Scientist: Which surface of the target does this nanobody cover?

Colleague: The target is a bacterial ABM domain-containing protein, and the nanobody covers a patch where helices, strands and a loop meet. Hydrophobic side chains there lie among charged ones. All the structures and outcomes we discuss are computed, not measured.

Scientist: The target sequence is: MIALVVTINIKPGFKDQFMASMMGDARGSNNDEPGCLRFDVLQDNEDENQIHLYEIYKDDAAVEAHRNAPHYVKWREECKDWFATENVRRLATPVYPPPEKWEKRAPVD

The starting nanobody is: EVQLLESGGGLVQPGGSLRLSCAASGFTFSYYNMYWVRQAPGKGPEWVSTIEAFEDVTYYADSVKGRFTISRDNSKNTLYLQMNSLRAEDTAVYYCAKALRYIGNKPYLYRGQGTLVTVSS

Structure prediction before any mutation:
């Protein structure tokens, strides 16, 4: 089980377009990827152009499935010019709840 | 244990080209942004280029834009730097690097042993 904790810095002036595209990746990941257990999009309270992602995947194969998913590929192509700086990506191992207590979240519109 | 092993450095004339390689092991290469950093004799380290893990977005220092191309092959755990139109001021030890951690948005880098590039007539 793999956690990705991501911080994205959006170029000023591109927030609305980025968020529209980001919602497509988030819905697709949550609803259409069996191995994506969580995909949360969080707004930083201090920097309006900073977004945090909390992602949980079952295993490495699930991360690879996410990278090849149509909604991720679309998001990547739409957003490629809207990053102000490199994404900050922290790889982590879930400790609590324990792995056997994780269930995939129900689909969300 | 993280290991980064650079190769492909050497002596080259101005206007020449070199391709650097970096073999990575001890971590899941495809999950991490990767970096080239260089250090000229008697100078501090200088960031050269970054490639993102998942988006394959690239960033370059102004001093190398249009001449250098960073790339990666995740199936081979290998990072590359294609260096064209080399100049004397490109003479440095070139280091492959990955982030150990972030302090805010700034990566703290782990660097390999380096490979020497000398650009001289």

Colleague: Numbering runs sequentially along each chain, without an antibody scheme. Each variant is made from and compared with the reference, the best design so far.

Scientist: Does E55F with Y59R tend to improve or spoil binding?

Colleague: It is predicted to spoil it badly. In the reference, binder Glu55 in CDR2 lies against target Trp75 and Phe83 and forms a salt bridge with Arg89, while binder Tyr59 rests on target Thr85 and Glu86. The variant cannot be placed reliably on the target. Losing the charge pair may matter, but neither substitution can be blamed alone.

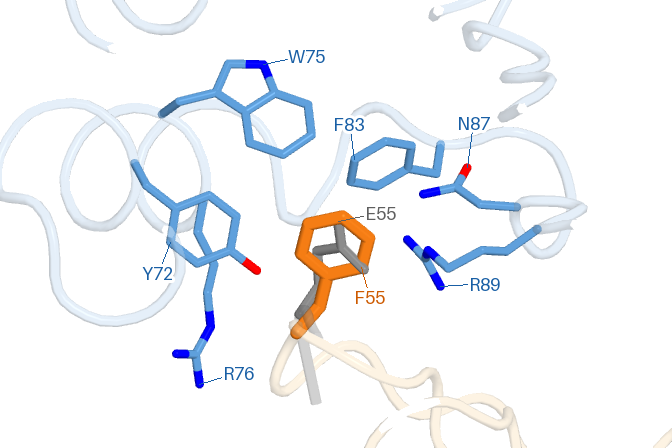
E55F is shown near target Trp75, Phe83 and Arg89, with the old side chain gray, the new one orange and target residues blue. The close-ups each come from a single predicted structure, whose polar contacts are dashed; the text counts only contacts that most of the models share.

Scientist: Say whether Y31L with N105G raises binding.

Colleague: It doesn't; predicted binding falls sharply. Binder Tyr31 in CDR1 touches target Ile2, Val63 and Leu91 and hydrogen-bonds to Asp60. Binder Asn105 in CDR3 meets target Val88. The variant has no dependable pose, but leucine lacks the hydroxyl and glycine has no side chain, so either could weaken the fit.

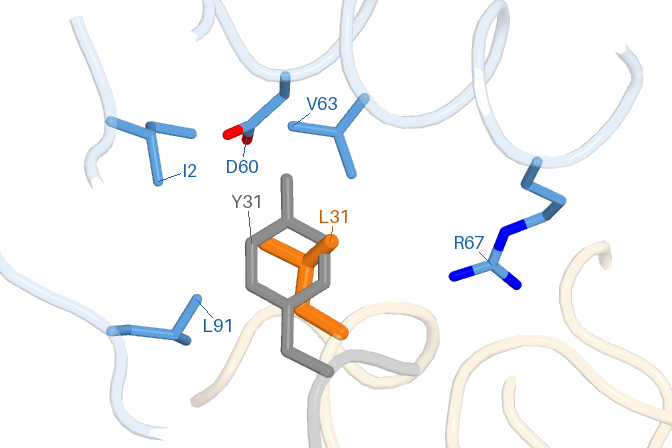
Y31L is shown with target Ile2, Asp60, Val63 and Leu91.

Scientist: What is your verdict on S30W with Y108E: a help, a hindrance or neither?

Colleague: A help in the predictions, and this becomes the reference. Binder Ser30 only grazes target Arg67, whereas Trp30 spreads over Val63, Glu64 and Arg67 on a target helix. Neighbouring binder Tyr31 also gains packing against target Leu4 and Asp60. Binder position 108 makes no lasting contact before or after, so the broad indole ring is the likelier cause, though it isn't tested alone.

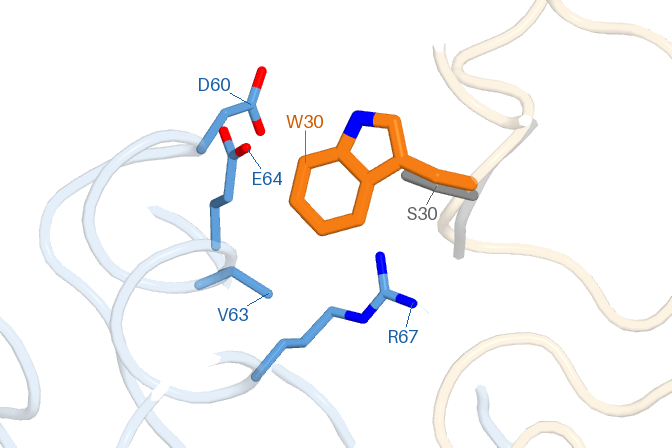
S30W is shown with target Val63, Glu64 and Arg67.

Scientist: Frankly, is A53R with N105F good or bad news for binding?

Colleague: Bad news: modelled binding suffers greatly. The backbone of binder Ala53 hydrogen-bonds to target Arg67, and binder Asn105 sits against target Val88. Both replacements are much bulkier, and arginine would bring positive charge near target Arg67. Crowding or repulsion is plausible, but there is no trustworthy pose to check.

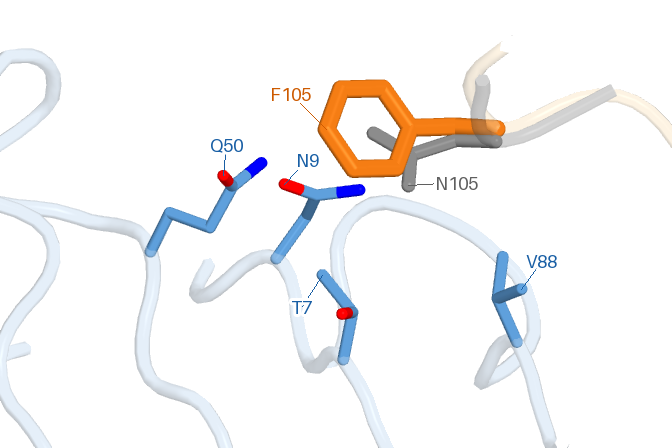
N105F is shown with target Thr7, Asn9 and Val88.

Scientist: After F54D, is binding better or not?

Colleague: No, it is predicted to be worse. Binder Phe54 nestles among target Leu4, Val63, Arg67 and Arg89. Aspartate instead forms a salt bridge with target Arg67, hydrogen-bonds to Tyr72 and touches Arg76. Meanwhile, binder Glu55 loses its contacts with target Trp75, Phe83 and Asn87. The new polar interactions apparently cannot replace a ring that covers hydrophobic side chains and arginine stems.

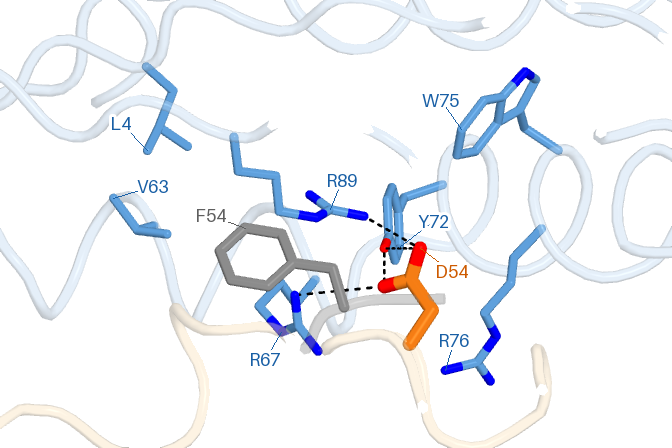
F54D is shown with target Leu4, Val63, Arg67, Tyr72 and Arg89.

Scientist: Does Y59W with N105T tend to improve or spoil binding?

Colleague: It tends to improve predicted binding, so both substitutions carry forward. Binder Trp59 keeps tyrosine's contacts with target Thr85 and Glu86 and extends along that loop to Phe83 and Ala84. Binder Thr105 touches target Val88, as asparagine does. Wider coverage of the loop may explain the gain, although threonine could contribute.

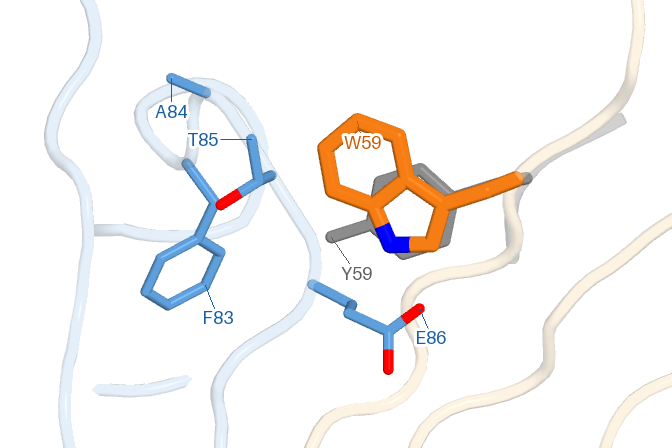
Y59W is shown with target Phe83, Ala84, Thr85 and Glu86.

Scientist: Tell me whether D56W raises binding.

Colleague: It doesn't; computed binding is about level, and the reference keeps Asp56. That aspartate forms a salt bridge with target Arg76, while tryptophan leans against the same arginine. The interactions may be an even trade, or this position may simply matter little.

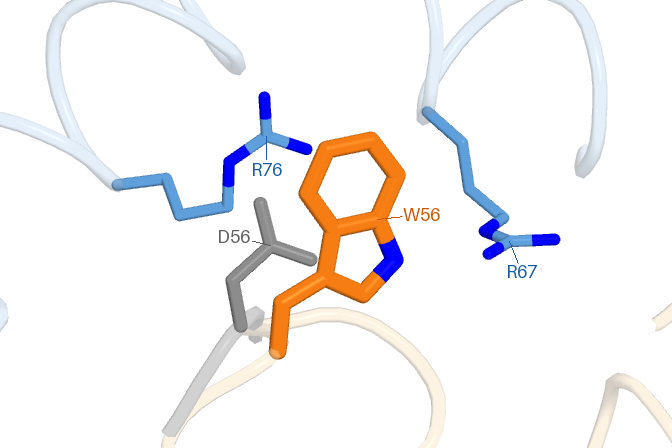
D56W is shown with target Arg67 and Arg76.

Scientist: Is N33P with W59P a help, a hindrance or neither?

Colleague: A large hindrance, by prediction. Binder Asn33 hydrogen-bonds to target Glu86 and the backbone of Asn87, and binder Trp59 covers the adjoining loop. No convincing pose emerges for the variant. The prolines remove both the amide and the indole and constrain the backbone, any of which might disrupt the interface.

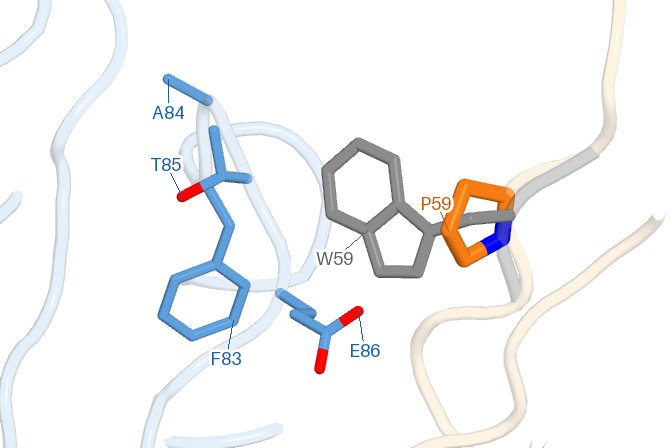
W59P is shown with target Phe83, Ala84, Thr85 and Glu86, the variant laid onto the earlier design's pose.

Scientist: Is E52S good or bad news for binding?

Colleague: Good news: predicted binding rises, giving a new reference. Binder Glu52 lies against target Glu86 and hydrogen-bonds to the Asn87 backbone. Serine keeps only the Glu86 contact, so the benefit may come from removing a negative charge beside another. Nearby contacts shift too. Binder Trp59 gains a hydrogen bond to the backbone of target Ala84 and binder Thr105 reaches target Thr7, while losses include the salt bridge from binder Asp56 to target Arg76.

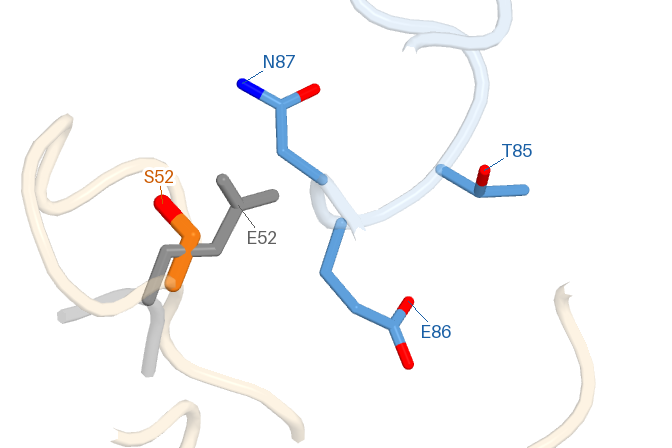
E52S is shown with target Thr85, Glu86 and Asn87.

Scientist: With W30Y and T50H, is binding better or not?

Colleague: No, it is modelled as far worse. Binder Tyr30 retains target Arg67 but gives up Val63 and Glu64. Binder His50 touches target Glu86, as threonine does, and adds a hydrogen bond, yet binder Tyr35 and Ser52 stop packing against that glutamate. The smaller ring may cover too little helix, or histidine may displace its neighbours.

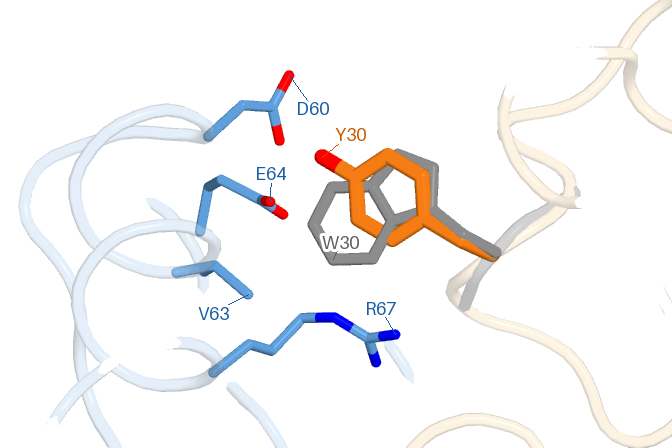
W30Y is shown with target Val63, Glu64 and Arg67.

Scientist: Does W30R with Y102L tend to improve binding or spoil it?

Colleague: It is expected to spoil it severely. Binder Arg30 only brushes target Asp60 and Glu64, despite their opposite charge, and binder Tyr31 loses its packing with target Leu4 and Asp60. Binder Leu102 keeps tyrosine's contact with target Val88. That points toward the missing tryptophan, without clearing Y102L.

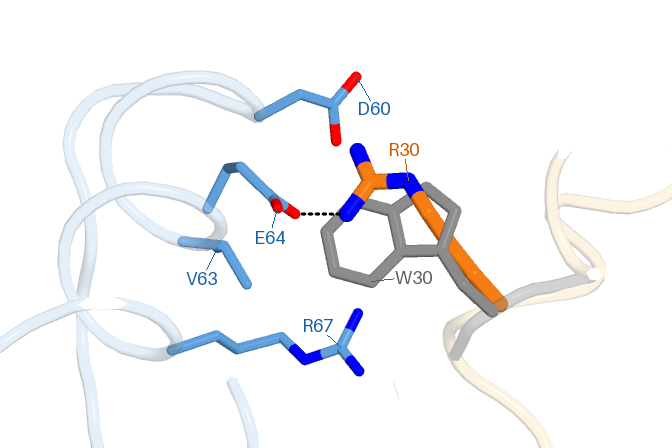
W30R is shown with target Asp60, Val63, Glu64 and Arg67.

Scientist: Say whether W30G with V57I raises binding.

Colleague: It doesn't; it lowers predicted binding. Binder Gly30 offers just a backbone hydrogen bond to target Arg67, and binder Tyr31 again loses packing against target Leu4 and Asp60. Binder Ile57 meets target Lys80 and Phe83, as valine does. Although the substitutions come together, the pattern suggests that Trp30 both covers the helix and supports its neighbour.

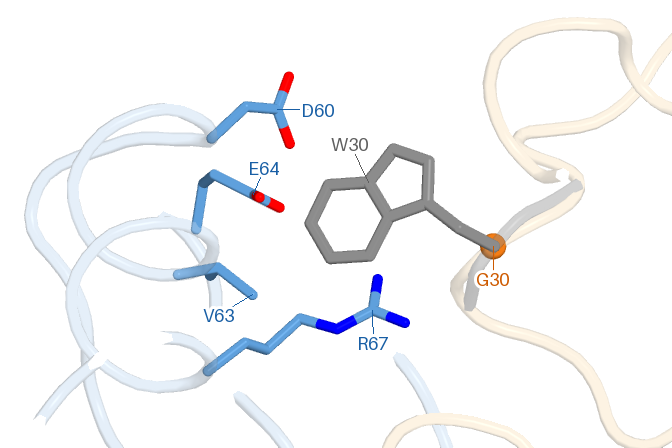
W30G is shown with target Asp60, Val63, Glu64 and Arg67.

Scientist: How do you judge T50R with P107R: help, hindrance or neither?

Colleague: A major hindrance to computed binding. Binder Thr50 rests against target Glu86, which binder Pro107 scarcely reaches. Arginines might seem natural partners for a glutamate, but the variant has no reliable placement. There may be too little room, or losing proline may reshape CDR3; the contacts don't settle it.

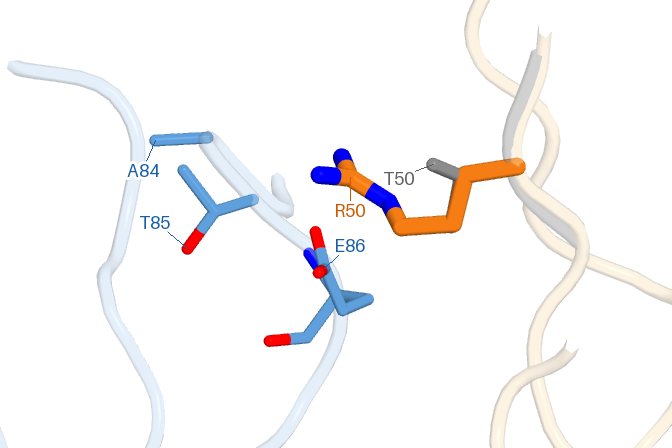
T50R is shown with target Ala84, Thr85 and Glu86, the variant laid onto the earlier design's pose.

Scientist: Plainly, is Y31L with E55I good or bad news?

Colleague: Bad news: predicted binding drops steeply. Binder Leu31 keeps only target Leu91, losing Leu4, Val63 and the hydrogen bond to Asp60. Binder Ile55 still touches target Trp75 and Phe83 and adds Arg76, but forfeits the hydrogen bond to Asn87 and the salt bridge with Arg89. Hydrophobic contact alone seems insufficient at one or both positions.

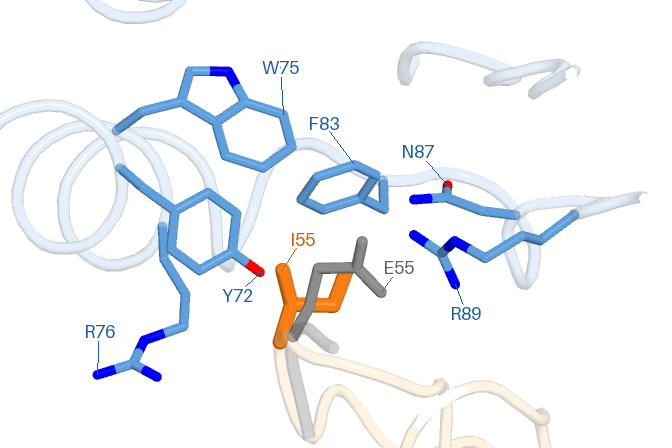
E55I is shown with target Trp75, Arg76, Phe83, Asn87 and Arg89.

Scientist: After V57W, is binding better or not?

Colleague: No, the prediction is worse. Tryptophan keeps valine's contacts with target Lys80 and Phe83 and adds Trp75, Arg76 and Cys79. However, binder Phe54 loses its backbone hydrogen bond to target Tyr72, binder Ser52 leaves target Glu86, and binder Glu55 leaves target Phe83. The extra bulk seems to win contacts at the expense of the rest of CDR2.

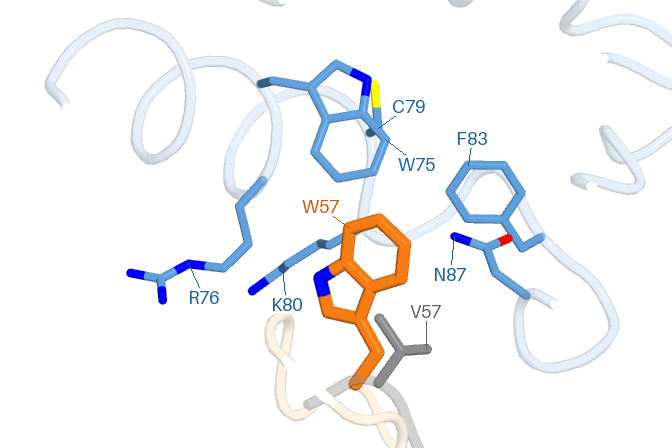
V57W is shown with target Trp75, Arg76, Cys79, Lys80 and Phe83.

Scientist: Does N33S tend to improve or spoil binding?

Colleague: It spoils modelled binding by a wide margin. Binder Asn33 lies against target Glu86 and hydrogen-bonds to the Asn87 backbone. The shorter serine bonds to Glu86 instead, and binder Ser52, Glu55 and Trp59 all lose contacts along this stretch of the target. Asparagine's reach to the backbone probably helps align the surrounding interface.

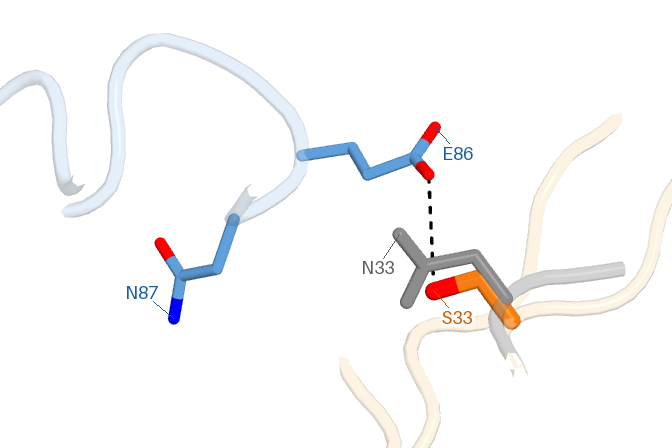
N33S is shown with target Glu86 and Asn87.

Scientist: Which design comes out best overall?

Colleague: The one carrying S30W, E52S, Y59W, N105T and Y108E. Its predicted binding is far better than the starting design's, and its interface is modelled with confidence.

Its sequence is: EVQLLESGGGLVQPGGSLRLSCAASGFTFWYYNMYWVRQAPGKGPEWVSTISAFEDVTWYADSVKGRFTISRDNSKNTLYLQMNSLRAEDTAVYYCAKALRYIGTKPELYRGQGTLVTVSS

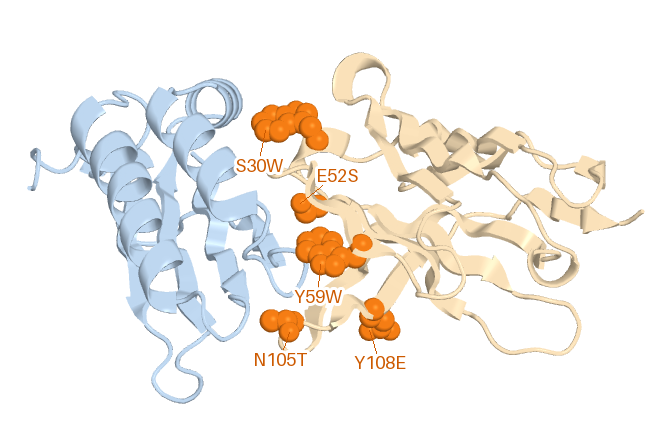
The whole final complex is shown with the target pale blue, the binder pale orange and side chains that differ from the start as orange spheres.

Scientist: So what does this target want from a binder?

Colleague: The predictions favor aromatic coverage around target Val63, supplied by binder Trp30, Tyr31 and Phe54, with the tyrosine also bonding to target Asp60. They favor another broad ring, binder Trp59, along the target loop from Phe83 to Glu86.

Between these patches, they favor well-placed polar groups: binder Asn33 reaching the backbone of target Asn87, binder Glu55 pairing with target Arg89, and binder Tyr35 bonding to target Glu86. Compact binder side chains suit the remaining spaces: neutral Thr50 and Ser52 beside target Glu86, Val57 against target Lys80 and Phe83, and Thr105 against target Thr7 and Val88.

The evidence is cleanest at binder positions 33, 52, 54 and 57, where single substitutions change the outcome. There, the predictions advise against shortening Asn33, placing an acid at 52 or 54, or putting a bulky ring at 57. The paired variants add caution about replacing Trp30, stripping the polar groups from 31 and 55, and introducing prolines or arginines against the target loop.